# Side-chain requirements of an antibody against a relaxase domain-containing protein

A glutamate in a short loop between helices, with an arginine nearby on either side, marks the site considered here. The target is a relaxase domain-containing protein from Actinomycetes, possibly a single domain of it, and the binder is an antibody Fv. All structures and binding outcomes are computational predictions, not measurements.

Target sequence: MGVHVSLVRVTQRGTSSKGRRVEYLASVGRSGDTFAGLCARSELPMLRRVDPYNSQILTARDMPQFISELEATRAGSAGQDVGVAGLLDDLLGLARRCASQAGLEVHLDGD

Starting antibody: VH: QVQLVQSGAEVKKPGASVKVSCKAFGYTFTDYGMHWVRQAPGQGLEWVGWIYPINGETNYAQKFQGRVTMTRDTSISTAYMELSRLRSDDTAVYYCARYDVPLGSLDIWGQGTMVTVSS VL: DIQMTQSPSSVSASVGDRVTIACRASESNSNNLNWYQQRPGKAPQLLIYAASTLQSGVPSRFSGSGSGTDFTLTINSLQPEDFATYYCQQKRSLTLTFGGGTKLEIK

Predicted starting complex, target first:
Amino acid sequence: MGVHVSLVRVTQRGTSSKGRRVEYLASVGRSGDTFAGLCARSELPMLRRVDPYNSQILTARDMPQFISELEATRAGSAGQDVGVAGLLDDLLGLARRCASQAGLEVHLDGD
Amino acid sequence: QVQLVQSGAEVKKPGASVKVSCKAFGYTFTDYGMHWVRQAPGQGLEWVGWIYPINGETNYAQKFQGRVTMTRDTSISTAYMELSRLRSDDTAVYYCARYDVPLGSLDIWGQGTMVTVSS
Amino acid sequence: DIQMTQSPSSVSASVGDRVTIACRASESNSNNLNWYQQRPGKAPQLLIYAASTLQSGVPSRFSGSGSGTDFTLTINSLQPEDFATYYCQQKRSLTLTFGGGTKLEIK
């Protein structure tokens, strides 16, 4: 039904794969339906692949394209929907944090 | 004022190619996908494909795969559709139309370009 | 991809009449169903998007309804300029699909 977007810190401690720890730092919007709708209508490669029934992890290397696609979507809002614009600005904030700081990921979690 | 202005009518023989242009005015050309839709005389609307101008990515209806090429020149805000190996049943009006993601729809259409294919 | 079936293919009506046009999708695709109006000799124009939302400038005598696979366009109190062909349309992934159209003719 919706897609929830979270900024997450990932730490690796210890010697093996068992040491991965996830800390949720921030999230965007209580209503994931608006973002899910934008993704469903999107023609952009990353956004159109977002599945409202699955989960996806974006890393720092994904952020240039993710940010570019969010910016393009924001600019294409000719109708000036304040709620949509606000959502996209919040998503850009999370994405830019992920791009600028080591050890962060963006998690896209479907219902 | 947002508008799409298409090139003029074309008359072609079977086997030839045609290239139709669509120039965007009044908005940032690279922010929106551009779709092409055709309509044979007396018939309904048929989707041909689209191009996203910022990166040049395309997707074509299966019926046109291998015969259609969509391109753009971002410096002049113009999209192009080229259809090759023309046949008489390609005779149609060809429209370009802008896709608006918030609306999920084709909100602005060009005036159409008549392409006539006859021996 | 989605198959779109419109009915009827044509309808004759008089000015002032109420007309309902149906569109059925072969599978559910949320409420991203659009309606376009095409007057003779003109390009199509967006009329309704998201199943029920009127595009700016569209008269209130037009309304859209439905969800899932079954959608309708209703025109109340037909005016002379409403005699046109109407198309429904949905997008799935990168592909657009139009219905076959419904021609609304003056009786």

Residues are numbered sequentially along each chain. In the starting model, that glutamate, target Glu43, is surrounded by heavy-chain His35, Trp50 and Tyr99 and light-chain Lys91 and Leu94. Target Arg41 meets CDR-H3, while target Arg48 pairs with heavy-chain Glu57. Each round is compared with the baseline, the best design up to that point.

## The pocket around target Glu43

In the first round, heavy-chain Y99F is predicted to be deleterious. Tyr99, in CDR-H3, lies against target Glu43 and hydrogen-bonds to the backbone of target Arg41. Phenylalanine keeps the ring but lacks the hydroxyl, which suggests that the polar tip matters, although the variant cannot be placed reliably.

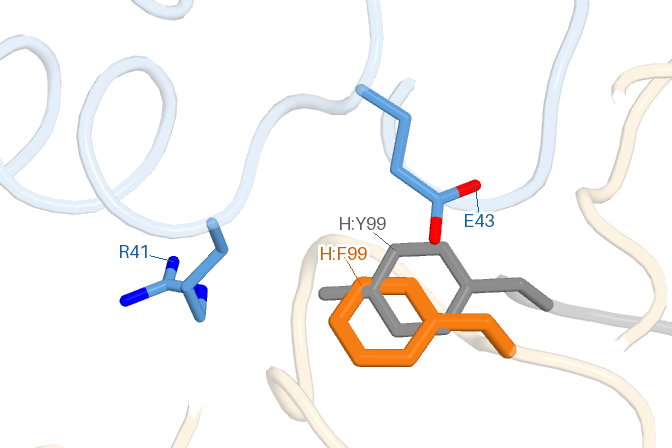
Heavy-chain Y99F beside target Arg41 and Glu43, with the old side chain in gray, the new one in orange and target residues in blue. The close-ups each come from a single predicted structure, whose polar contacts are dashed; only those that persist from model to model count as bonds in the text.

Heavy-chain G33H is predicted to bind much worse. Gly33, in CDR-H1, only grazes target Glu43. The histidine variant has no dependable modelled position, but a ring in place of a hydrogen plausibly crowds the glutamate.

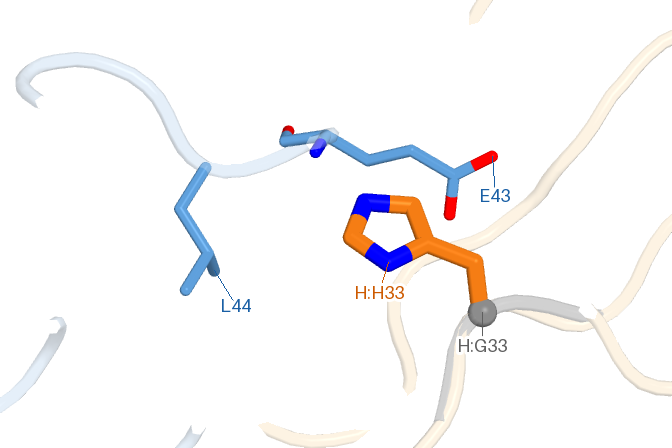
Heavy-chain G33H, laid onto the earlier design's pose, with target Glu43 and Leu44.

Heavy-chain Y99H is also expected to give a much weaker binder. Histidine can form hydrogen bonds, but it is shorter than tyrosine and may be unable to reach the target's Arg41 backbone while covering Glu43. The geometry is again uncertain, and the starting design remains the baseline.

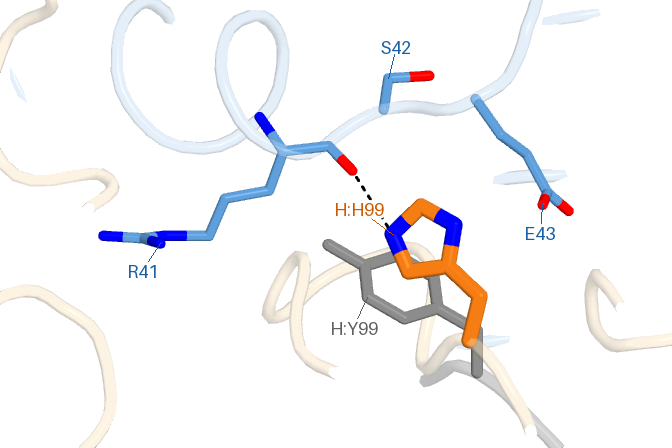
Heavy-chain Y99H with target Arg41, Ser42 and Glu43.

## The helical surface around target Ser77

In round four, heavy-chain P102W is predicted to be strongly beneficial, and it enters the baseline. Proline at this CDR-H3 position rests on target Gly76 and Ser77, whereas tryptophan extends across Leu38, Ser77, Ala78, Asp81 and Val84. The broad indole probably buries nonpolar surface that proline cannot reach. Elsewhere, light-chain Lys91 gains a salt bridge to target Glu43, and heavy-chain Tyr32 loses its packing against target Gly76.

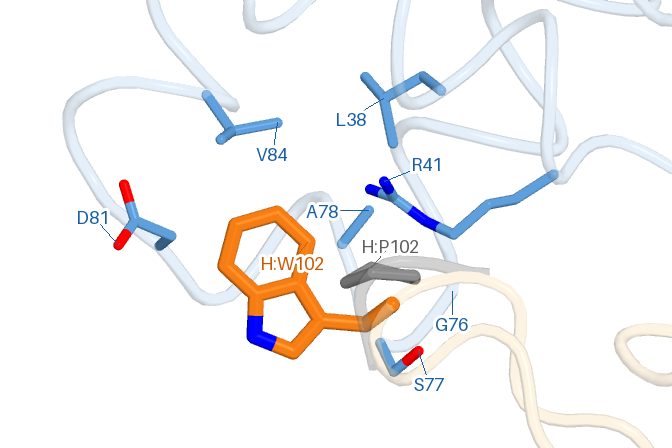
Heavy-chain P102W with target Leu38, Arg41, Gly76, Ser77, Ala78, Asp81 and Val84.

## CDR-H1 between loop and helix

Heavy-chain G33S is predicted to be neutral and is not retained. Serine adds a hydrogen bond to target Glu43, and heavy-chain Tyr32 and Tyr52 gain contact with target Gly76 and Glu43, respectively. However, the glutamate loses a hydrogen bond from heavy-chain Trp50 and its salt bridge with light-chain Lys91. A small side chain seems to fit, merely exchanging one set of interactions for another.

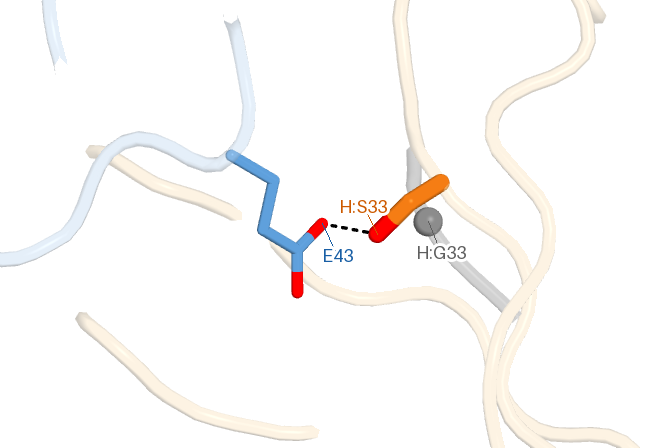
Heavy-chain G33S with target Glu43.

With heavy-chain Y32W, predicted binding is essentially unchanged, so tyrosine stays. Tyr32 only brushes target Ser77 in the baseline, while tryptophan lies against both Gly76 and Ser77. The added contact brings no evident benefit, perhaps because these small residues offer little hydrophobic surface.

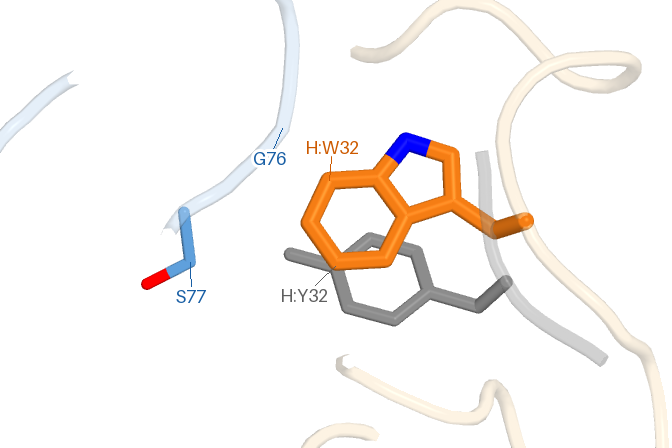
Heavy-chain Y32W with target Gly76 and Ser77.

## The flanks at target Arg41 and Arg48

Light-chain L94K, in round seven, is predicted to be strongly deleterious. Leu94, in CDR-L3, sits against target Glu43 and Arg48, and the lysine variant yields no trustworthy arrangement. Although lysine might seem a natural partner for the glutamate, it would replace a branched nonpolar contact with a positive charge near the arginine, which may explain the loss.

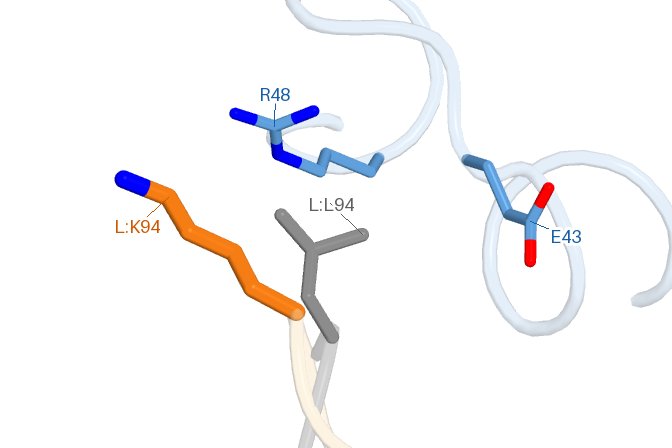
Light-chain L94K with target Glu43 and Arg48.

The heavy-chain L103Y variant is expected to bind about as well as the baseline. Leu103, in CDR-H3, has only a glancing contact with target Arg41, and tyrosine makes no consistent contact at all. An aromatic ring apparently has nothing to cover here, even directly beside heavy-chain Trp102, and leucine is kept.

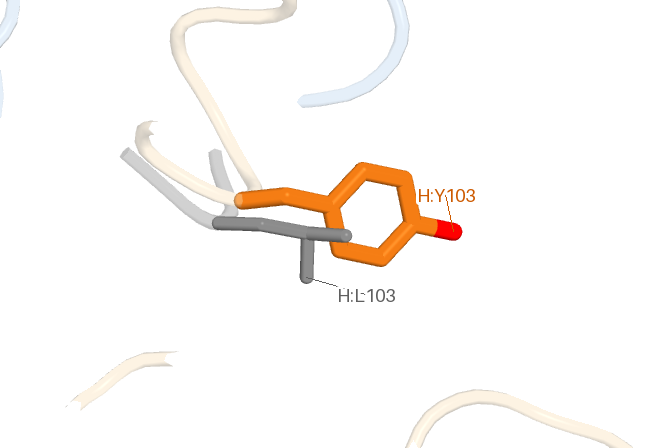
Heavy-chain L103Y, with no target residue close enough to be drawn.

Light-chain S93A is likewise predicted to be neutral and is set aside. Ser93 sits at the margin of target Arg48, and alanine has no lasting contact with the target. The hydroxyl therefore appears dispensable.

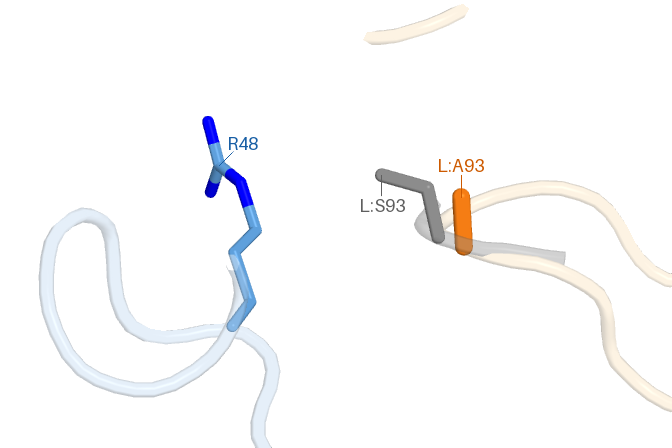
Light-chain S93A with target Arg48.

Heavy-chain Y99P is predicted to bind far worse. In this baseline, Tyr99 lies against both Arg41 and Glu43 of the target and keeps its hydrogen bond to the Arg41 backbone. Proline offers neither the aromatic ring nor the hydroxyl and may also distort CDR-H3, though the modelled complex is too uncertain to show this.

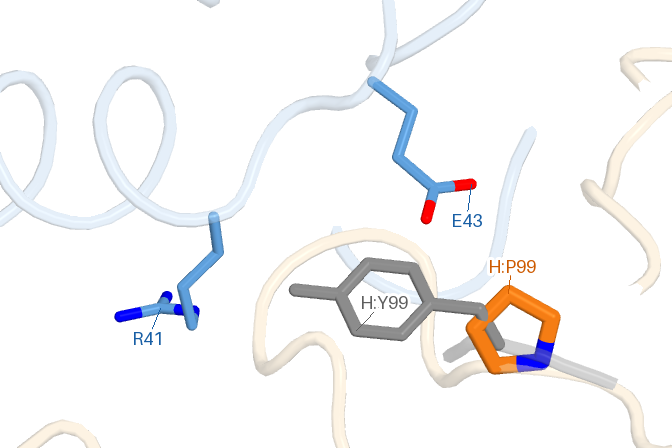
Heavy-chain Y99P, laid onto the earlier design's pose, with target Arg41 and Glu43.

A much weaker binder is expected from heavy-chain E57R. Glu57, in CDR-H2, forms a salt bridge with target Arg48. After the charge reversal, the antibody adopts a different pose, in which the new arginine touches and hydrogen-bonds to target Asn54. Replacing an attraction with a repulsion probably disfavors the original arrangement.

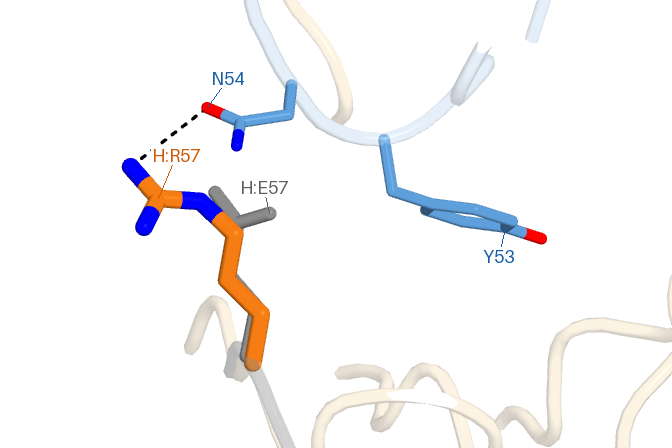
Heavy-chain E57R, with the old binder laid onto the new pose, beside target Tyr53 and Asn54.

## The rim of the Glu43 pocket

In round twelve, heavy-chain Y99R is predicted to be strongly deleterious. Arginine preserves the hydrogen bond to the target's Arg41 backbone and adds a salt bridge to Glu43, while heavy-chain Asp31, Tyr32 and Asp100 gain contacts along target Ala75 to Ser77. Against this, neither position 99 nor heavy-chain Val101 now packs against Arg41. Val101 also loses its backbone hydrogen bond to that residue, and heavy-chain Trp50 loses its bond to Glu43. Taken together, the substitutions at position 99 suggest that tyrosine's rigid ring and polar tip are both needed, and that complementary charge cannot replace them.

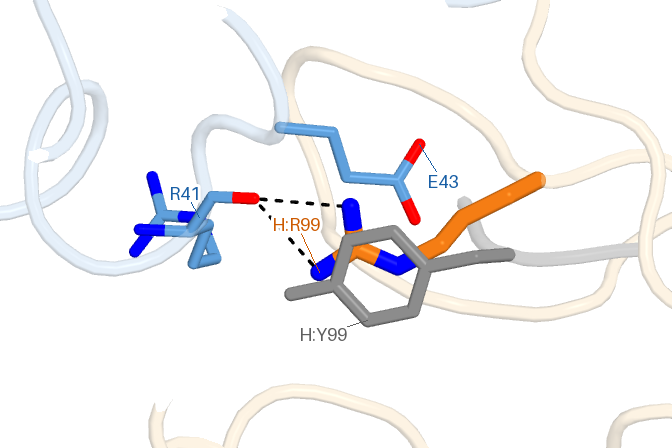
Heavy-chain Y99R with target Arg41 and Glu43.

Heavy-chain Y52L is predicted to bind better and joins P102W in the baseline. Tyr52, in CDR-H2, contacts target Leu44, whereas leucine fits against both Glu43 and Leu44. The smaller aliphatic side chain may follow the loop more closely. The contacts explain this only partly, since Glu43 also loses its hydrogen bond with heavy-chain Trp50 and its packing and salt bridge with light-chain Lys91.

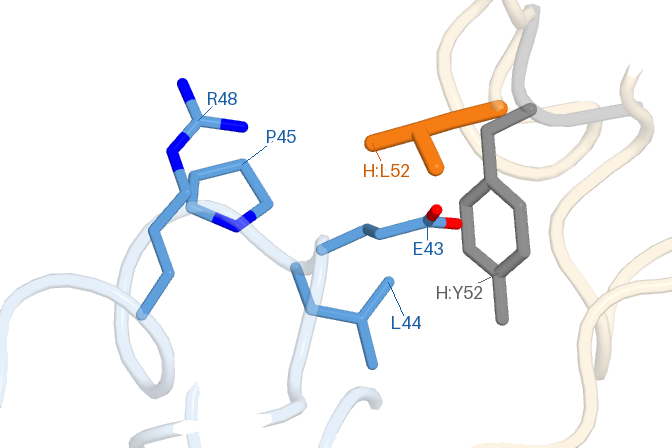
Heavy-chain Y52L with target Glu43, Leu44, Pro45 and Arg48.

For heavy-chain G33R, the prediction is much worse binding. Glycine's faint contact with target Glu43 gives way to a complex that cannot be modelled with confidence. Because serine is tolerated here and histidine is not, bulk is the likely problem, despite arginine's favorable charge.

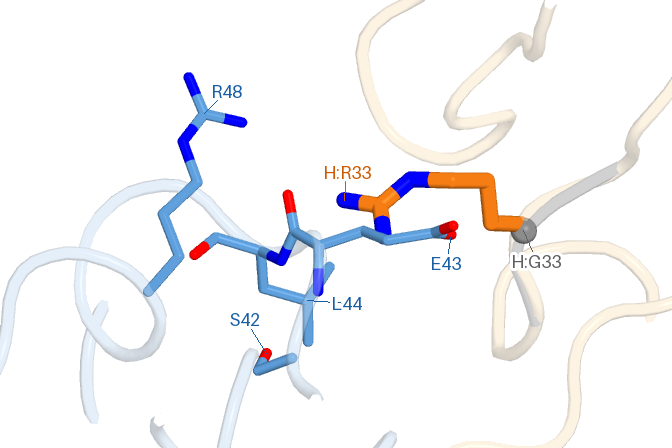
Heavy-chain G33R, laid onto the earlier design's pose, with target Ser42, Glu43, Leu44 and Arg48.

## The helix at target Ala72 and Ala75

Heavy-chain D31L is predicted to be neutral, and the mutation is not carried forward. Aspartate and leucine both rest against target Ala72 and Ala75. Heavy-chain Tyr32 gains a hydrogen bond to the target's Gly76 backbone, while heavy-chain Trp102 trades contact with target Leu38 for Asp81. This CDR-H1 position seems to accept either a charged or a nonpolar side chain.

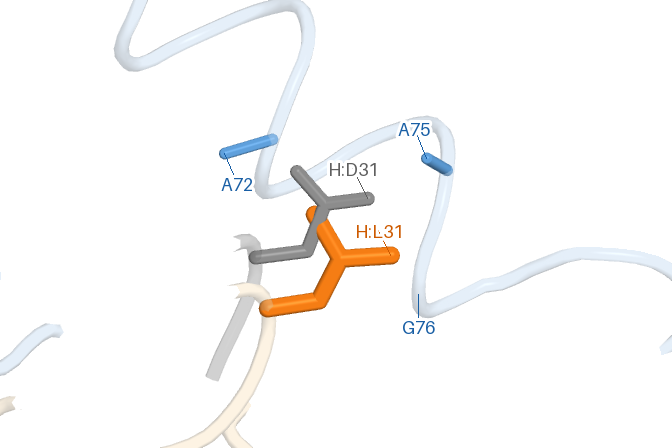
Heavy-chain D31L with target Ala72, Ala75 and Gly76.

## The interface as a whole

The best design overall is heavy-chain Y52L/P102W. It is expected to be a much stronger binder than the starting antibody, and its interface is modelled with confidence.

Final antibody: VH: QVQLVQSGAEVKKPGASVKVSCKAFGYTFTDYGMHWVRQAPGQGLEWVGWILPINGETNYAQKFQGRVTMTRDTSISTAYMELSRLRSDDTAVYYCARYDVWLGSLDIWGQGTMVTVSS VL: DIQMTQSPSSVSASVGDRVTIACRASESNSNNLNWYQQRPGKAPQLLIYAASTLQSGVPSRFSGSGSGTDFTLTINSLQPEDFATYYCQQKRSLTLTFGGGTKLEIK

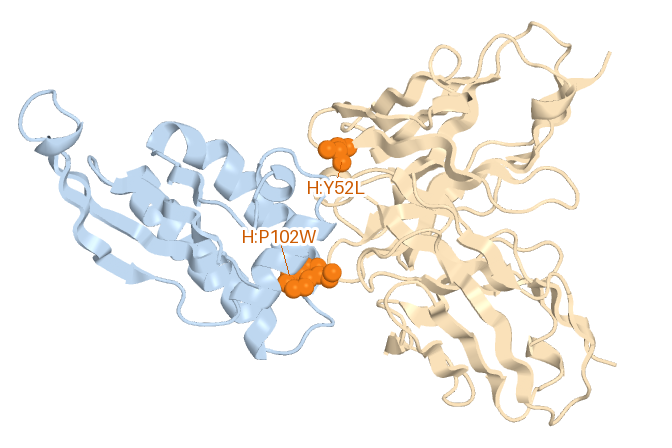
The whole final complex, with the target in pale blue, the binder in pale orange and the heavy-chain Y52L/P102W side chains as orange spheres.

The predictions favor a large aromatic side chain at heavy-chain position 102. In the final model, tryptophan covers target Leu38, Thr73, Gly76, Ser77, Gln80, Val84 and Leu88 and hydrogen-bonds to the Thr73 backbone. Around target Glu43 and Leu44, they favor heavy-chain tyrosine at 99, leucine at 52 and glycine or serine at 33, alongside the hydrogen bond from His35. Target Arg48 is best served by an acidic heavy-chain residue at 57 and a nonpolar light-chain residue at 94. Heavy-chain Val101 and light-chain Asn32 and Lys91 help hold target Arg41, although these positions, like heavy-chain His35, are untested.

The mutations tried at heavy-chain 31, 32 and 103 and light-chain 93 make little predicted difference. The changes that the predictions disfavor are bulk at heavy-chain 33, replacement of heavy-chain Tyr99, and positive charge facing target Arg48.